Client: The target is methylmalonyl-CoA epimerase from Actinomycetota.

Target sequence: MTFIEGIGLRRIDHVGIAVPDLGAALEWYEGALGGREVHREVNEAQGVVEAMVAWPEGGAQVQLLAPLDETSPIAKFIGSKGPGLQQLAFTVADVDAAAAALRERGARVLYDEARQGTGGSRINFVHPKDAGGVLVELVEPA

Starting minibinder sequence: PSARENAKRLLRLASILLEVIRWDLENGSPPEQVEKLFEQLFDAFRRIERALRSPDLTPEDVREFRERLESYKRQGAGLAEAERRRQ

The predicted pose of the binder on its target:
Amino acid sequence: MTFIEGIGLRRIDHVGIAVPDLGAALEWYEGALGGREVHREVNEAQGVVEAMVAWPEGGAQVQLLAPLDETSPIAKFIGSKGPGLQQLAFTVADVDAAAAALRERGARVLYDEARQGTGGSRINFVHPKDAGGVLVELVEPA
Amino acid sequence: PSARENAKRLLRLASILLEVIRWDLENGSPPEQVEKLFEQLFDAFRRIERALRSPDLTPEDVREFRERLESYKRQGAGLAEAERRRQ
């Protein structure tokens, strides 16, 4: 399987973690694990308020995802699976090309066109059933 | 969802947006990001205004929700002034 070569994946951008309360999660990731919140945003289309946590050495970040209300997909995730790892995101050079390559291989890419992501990025998603049970996000940095 | 529940959800959204804008201003977020958040906030305010016109809300609900909306608008105006100063 050559997904990385054929899709243009570069690195893990972040892991997304569904949490019931953003503040409590930040206390853990900053206080216990030494991270620093570097970005906060509301994404109404995805039903979340989110924070990005980074470490001094750089690398992949942690995205904390709290539901805006009970209709959020994140609230549904928590209700069915509990809080925890919700998504794995990869940096790509061209999200549209990666999406097209994945579709040619039979994977279900969720949006016909890329959407706005955190920090002005362009994003799309691979359905968990086609990604080993994990929601995969494709991130084209701004 | 009931008219009351819809109004409450929109008011909660507005309050979260205010908190995020405040964080972004305090942490030096790019102006274009803060501008996007203000657009979301003002859209939420317009949606609350429409929700408050529902005939399914009691006068007591409308009064309470209006007071919260006006408080949020005052907070938003203060944050907008802070944004103008840092630019």

Consultant: All the structures and effects on binding that we discuss are computed, not measured.

Client: What does Ile16Phe, in the binder's first helix, do?

Consultant: Computed binding drops sharply from the starting level. Ile16 rests against the target's Val49 and Leu68, whereas the mutant has no reliable placement on the target. Phenylalanine is also hydrophobic, so the likely trouble is the size and shape of its ring.

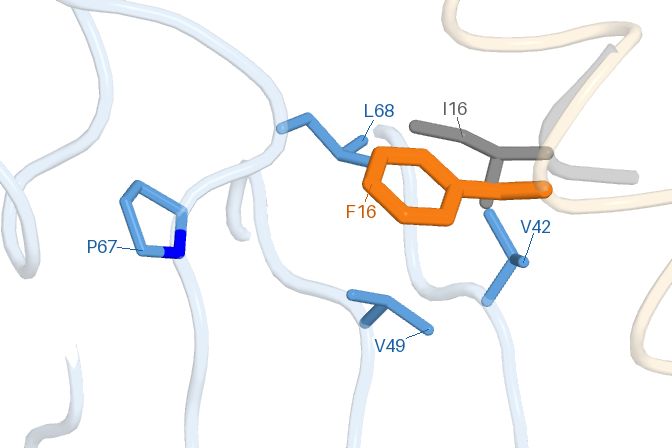
Ile16Phe near target Val42, Val49, Pro67 and Leu68, with the old side chain gray, the new one orange and target residues blue. The close-ups each come from a single predicted structure, whose polar contacts are dashed; the description keeps to bonds found in a majority of the models.

Client: What about Gln33Arg/Leu69Tyr, in the binder's second and third helices?

Consultant: The pair is predicted to destabilize the complex. Gln33 hydrogen-bonds to target His39, while arginine bonds to the backbone of target Arg40 instead. Binder Lys36 also loses its salt bridge with target Glu41. Binder position 69 makes no lasting target contact with either side chain, but the effects of the two mutations can't be separated.

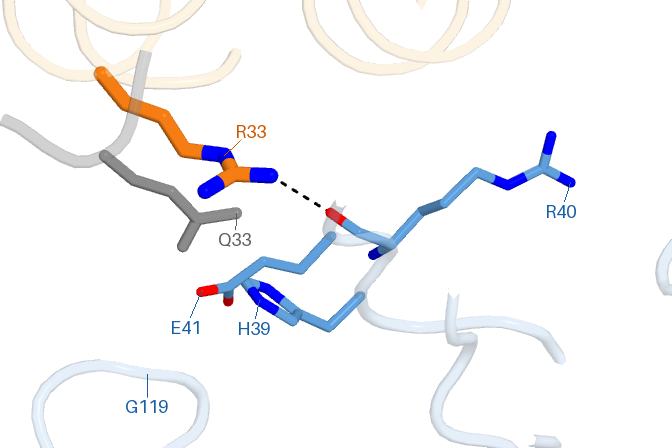
Gln33Arg with target His39, Arg40, Glu41 and Gly119.

Client: And Leu13Asp, in the first helix?

Consultant: Computed binding goes down a long way. Leu13 lies against Glu44 in a target helix and Leu68 in a target loop, and with aspartate no convincing complex emerges. Presumably the mutation both removes hydrophobic contact and brings a negative charge close to that glutamate.

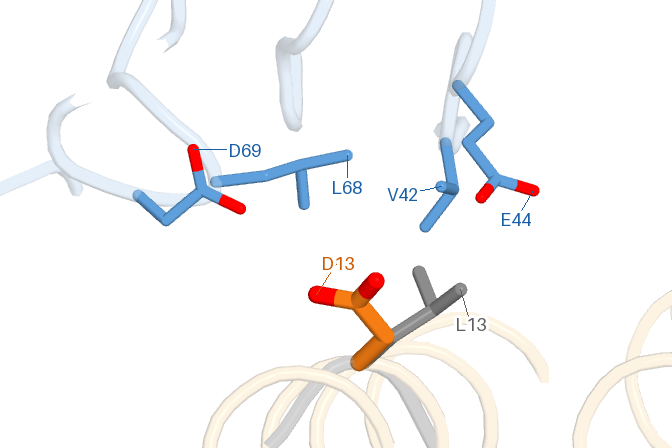
Leu13Asp laid onto the earlier design's pose, with target Val42, Glu44, Leu68 and Asp69.

Client: How does Trp23Tyr fare, further along that helix?

Consultant: It lowers computed binding. Trp23 covers a target strand from Glu37 through Arg40 and hydrogen-bonds to Glu37. Tyrosine keeps that bond and still touches both ends of the stretch, but no longer Val38 or His39. The salt bridges from binder Arg9 to target Glu70 and binder Lys36 to target Glu41 also disappear, so the cost may not come from the smaller ring's footprint alone.

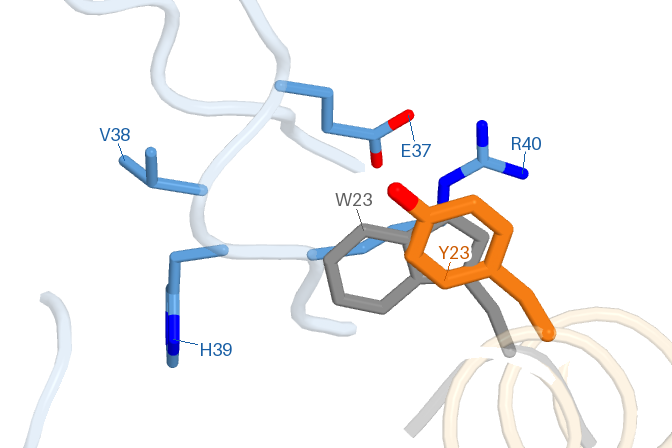
Trp23Tyr beside target Glu37, Val38, His39 and Arg40.

Client: Arg9Glu reverses a charge in the first helix. What follows?

Consultant: A large predicted destabilization. Arg9 leans on target Asp69 and forms a salt bridge with Glu70 in the same loop. The mutant's position on the target is uncertain, but repulsion between the new glutamate and this acidic loop is a reasonable inference.

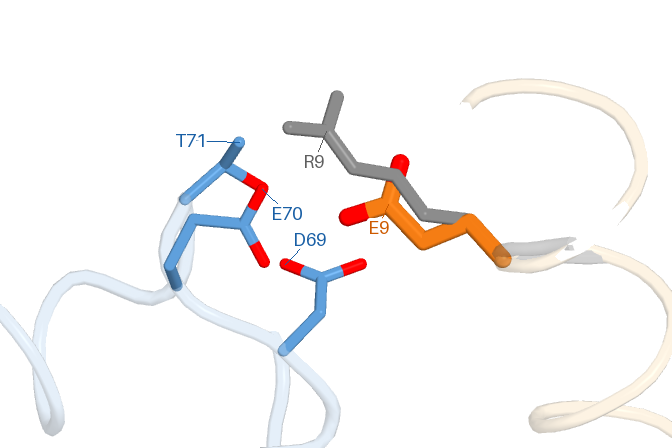
Arg9Glu superimposed on the earlier design's pose, near target Asp69, Glu70 and Thr71.

Client: What happens with Gln40Tyr, in the second helix?

Consultant: Computed binding falls steeply. Binder Gln40 hydrogen-bonds to the backbone of target Val42, and the mutant finds no well-defined way to dock. Backbone hydrogen bonds need the right distance and angle, which a bulky, rigid tyrosine probably cannot supply here.

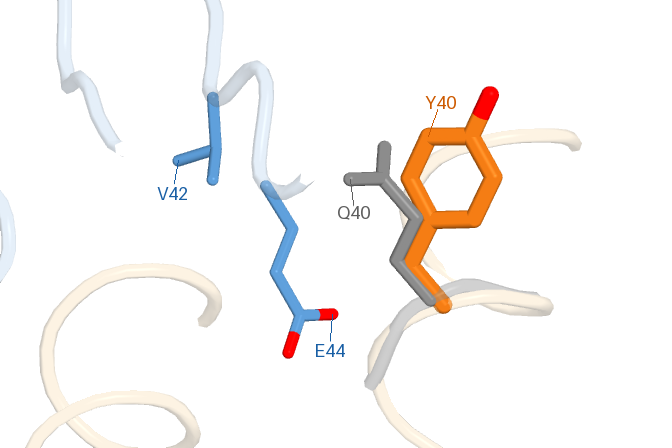
Gln40Tyr placed on the earlier design's pose, with target Val42 and Glu44.

Client: And Val20Asn, back in the first helix?

Consultant: That is predicted to make the complex less stable. Val20 sits across Arg40, Glu41 and Val42 of the target strand. Asparagine still touches Arg40 and Val42 but loses Glu41. It gains no hydrogen bond to the target, which suggests that a polar amide is being partly buried without compensation.

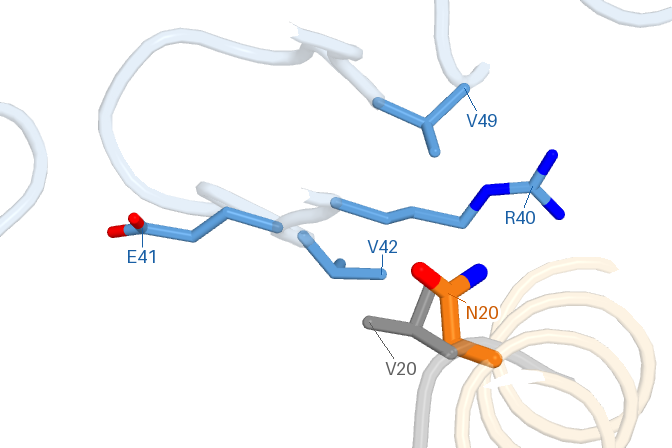
Val20Asn with target Arg40, Glu41, Val42 and Val49.

Client: What does Arg9Asp/Leu17Lys do, in the same helix?

Consultant: Computed binding goes far down. Originally Arg9 meets the target's acidic loop and Leu17 touches target Val42, but the mutant can't be placed with any certainty. An acid facing other acids could be responsible, as could a charged lysine against a hydrophobic valine, or both.

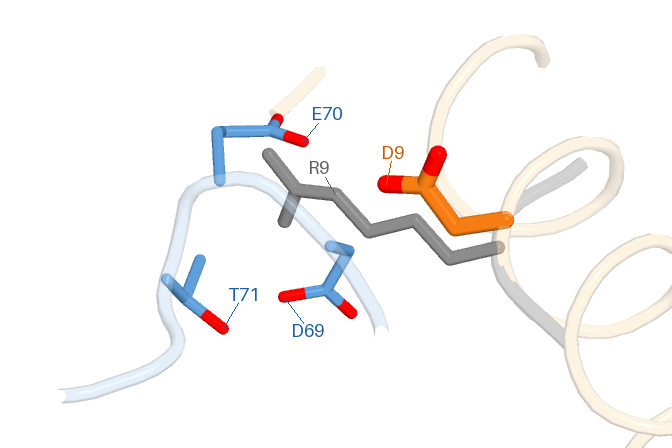
Arg9Asp overlaid on the earlier design's pose, beside target Asp69, Glu70 and Thr71.

Client: How about Leu13Lys?

Consultant: It is predicted to destabilize the complex greatly. Where leucine contacts target Glu44 and Leu68, lysine yields no dependable bound arrangement, although it could in principle pair with the glutamate. Since both charges fare badly, this position probably needs a hydrophobic side chain.

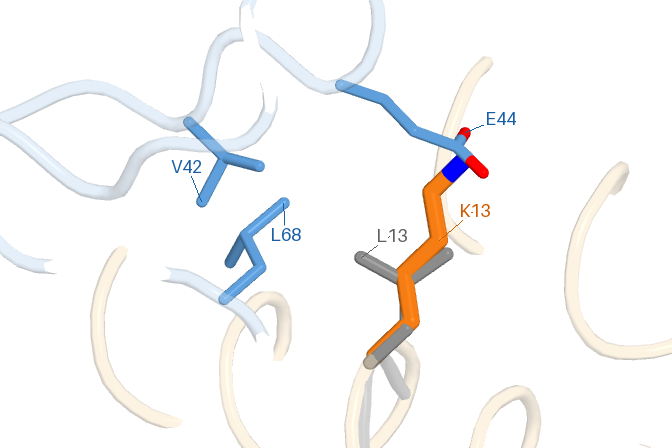
Leu13Lys laid onto the earlier design's pose, with target Val42, Glu44 and Leu68.

Client: What comes of Asp24Glu, in the first helix?

Consultant: Computed binding goes down. Asp24 only grazes target Arg40, and the longer glutamate brushes both His39 and Arg40. Such faint contacts don't explain the decline.

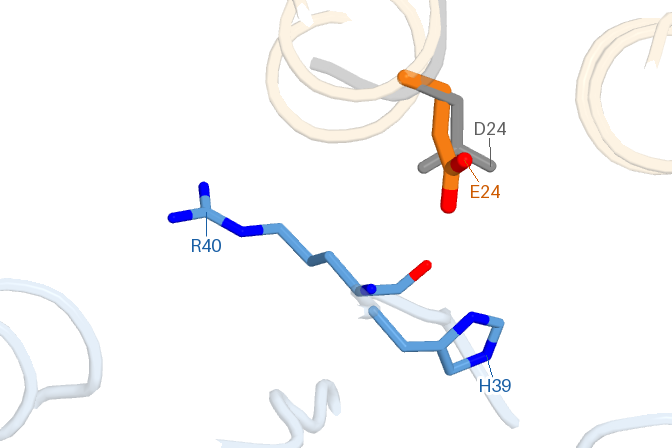
Asp24Glu next to target His39 and Arg40.

Client: And Leu37Trp, in the second helix?

Consultant: The predicted complex is much less stable. Binder Leu37 makes only glancing contact with target Val42, yet with tryptophan there is no trustworthy docking. The large ring may crowd the interface or disturb the binder's own helices, so light contact need not mean spare room.

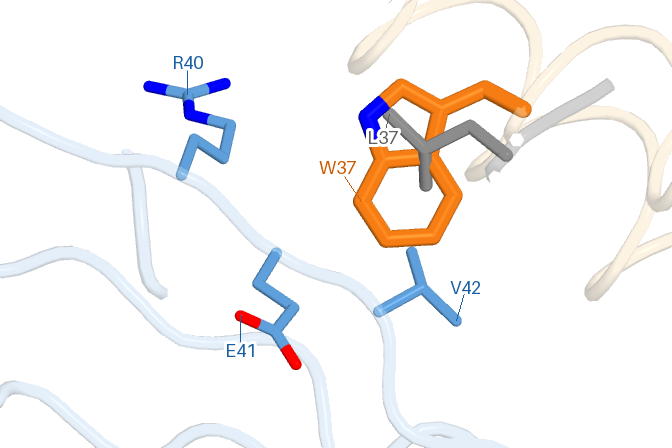
Leu37Trp set on the earlier design's pose, near target Arg40, Glu41 and Val42.

Client: What about Glu5Gln/Trp23Lys, both in the first helix?

Consultant: Computed binding goes up, and this mutant replaces the starting sequence as the best design so far. Binder position 5 has no persistent target contact before or after. Lys23 gives up tryptophan's contacts with target Glu37, Val38 and His39, and lies against Arg40 despite their like charges. Meanwhile, binder Asp24 settles against that arginine and hydrogen-bonds to its backbone. Removing the ring may let this neighbor approach the strand, but neither mutation can be credited alone.

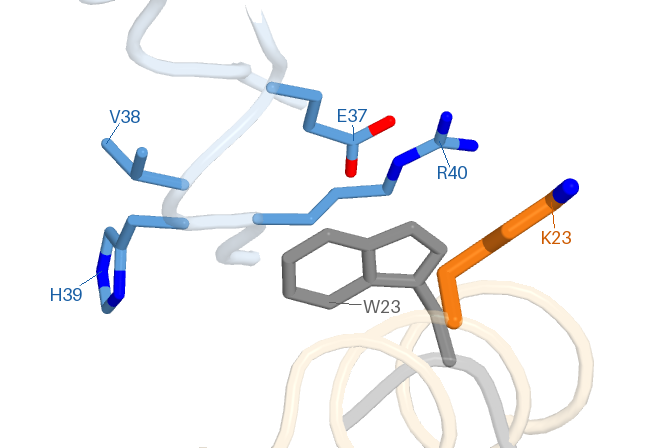
Trp23Lys with target Glu37, Val38, His39 and Arg40.

Client: With those two carried forward, what does Ile16Val do?

Consultant: It reduces computed binding. Valine touches target Val49 and Leu68 just as isoleucine does, but with one carbon fewer it probably fills the space less well. Together with the phenylalanine result, that suggests a site sensitive to size in both directions.

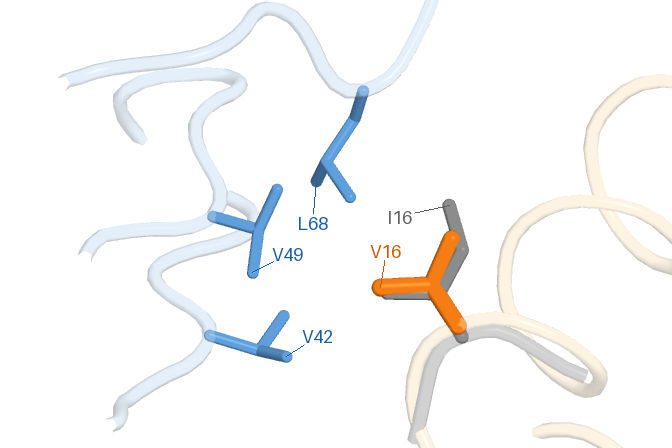
Ile16Val beside target Val42, Val49 and Leu68.

Client: How does Asp24Asn compare with the best design so far?

Consultant: It is predicted to stabilize the complex, so it is kept. Asparagine preserves the hydrogen bond to the backbone of target Arg40, though it no longer nestles against that residue, and binder Gln33 loosens its contact with target His39. The contacts offer no clear reason for the gain. One possibility is that a neutral amide is easier than a carboxylate to shield from water beside the strand.

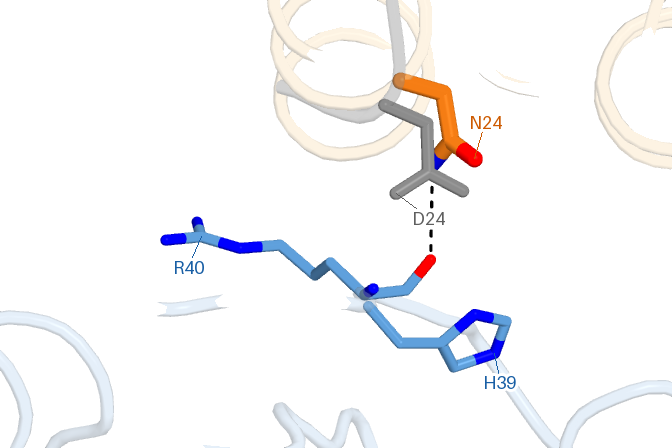
Asp24Asn with target His39 and Arg40.

Client: What if Arg12Asn, in the first helix, is added?

Consultant: Computed binding is essentially unchanged, and Arg12 stays. Both side chains hydrogen-bond to the backbone of target Leu68, so arginine's charge and length seem dispensable here.

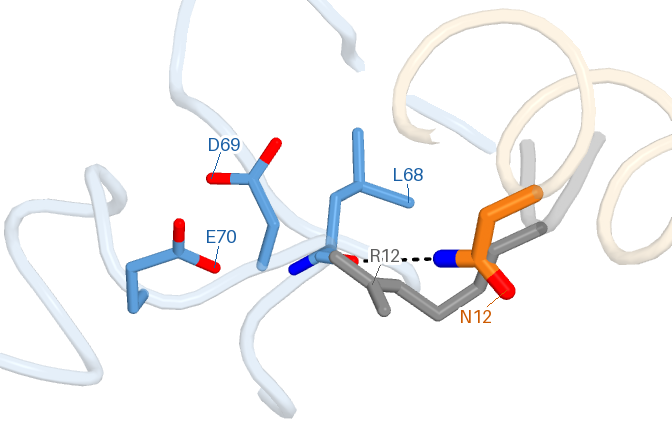
Arg12Asn near target Leu68, Asp69 and Glu70.

Client: And Gln33His, in the second helix?

Consultant: Computed binding rises, making this the best design so far. Just before this mutation, Gln33 only skims target His39 and Arg40. Histidine fits against target His39 and Glu41 and hydrogen-bonds to the Arg40 backbone. Arginine makes a bond to that backbone too, in the earlier double mutant, so the compact ring's fit may be the advantage, although the rest of the binder differs as well.

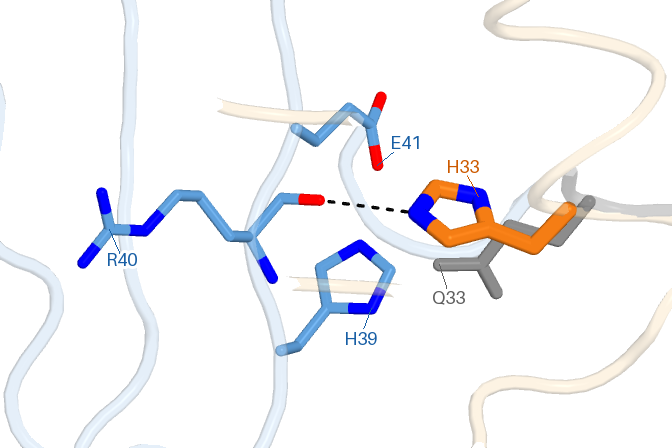
Gln33His with target His39, Arg40 and Glu41.

Client: Which design is best overall?

Consultant: The one carrying Glu5Gln/Trp23Lys/Asp24Asn/Gln33His. Its computed binding is far above the starting design's, and its interface is predicted with confidence.

Final sequence: PSARQNAKRLLRLASILLEVIRKNLENGSPPEHVEKLFEQLFDAFRRIERALRSPDLTPEDVREFRERLESYKRQGAGLAEAERRRQ

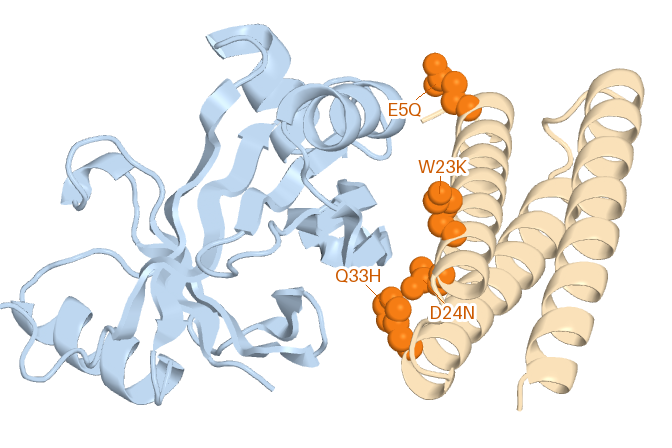
The whole final complex, with the target pale blue, the binder pale orange and side chains that differ from the start as orange spheres.

Client: So what does this target want from a binder?

Consultant: The predictions favor a hydrophobic face on the binder's first helix: Leu13 against target Glu44 and Leu68, Ile16 against Val49 and Leu68, Leu17 against Val42, and Val20 across Arg40 to Val42.

Around that face, they favor polar side chains that bond to the target's backbone. Binder Asn24 and His33 reach target Arg40, binder Gln40 reaches Val42, and arginine or asparagine at binder position 12 reaches Leu68. Positive charge suits the acidic patch, where binder Arg9 and Arg47 both end up in salt bridges with target Glu44, and Arg9 also touches target Asp69. Binder position 23 can do without a ring, at least when lysine there accompanies Gln5.

On the binder, the predictions argue against an acid at 9, either charge at 13, a larger or smaller side chain at 16, asparagine at 20, tyrosine at 23, glutamate at 24, and bulky aromatics at 37 or 40.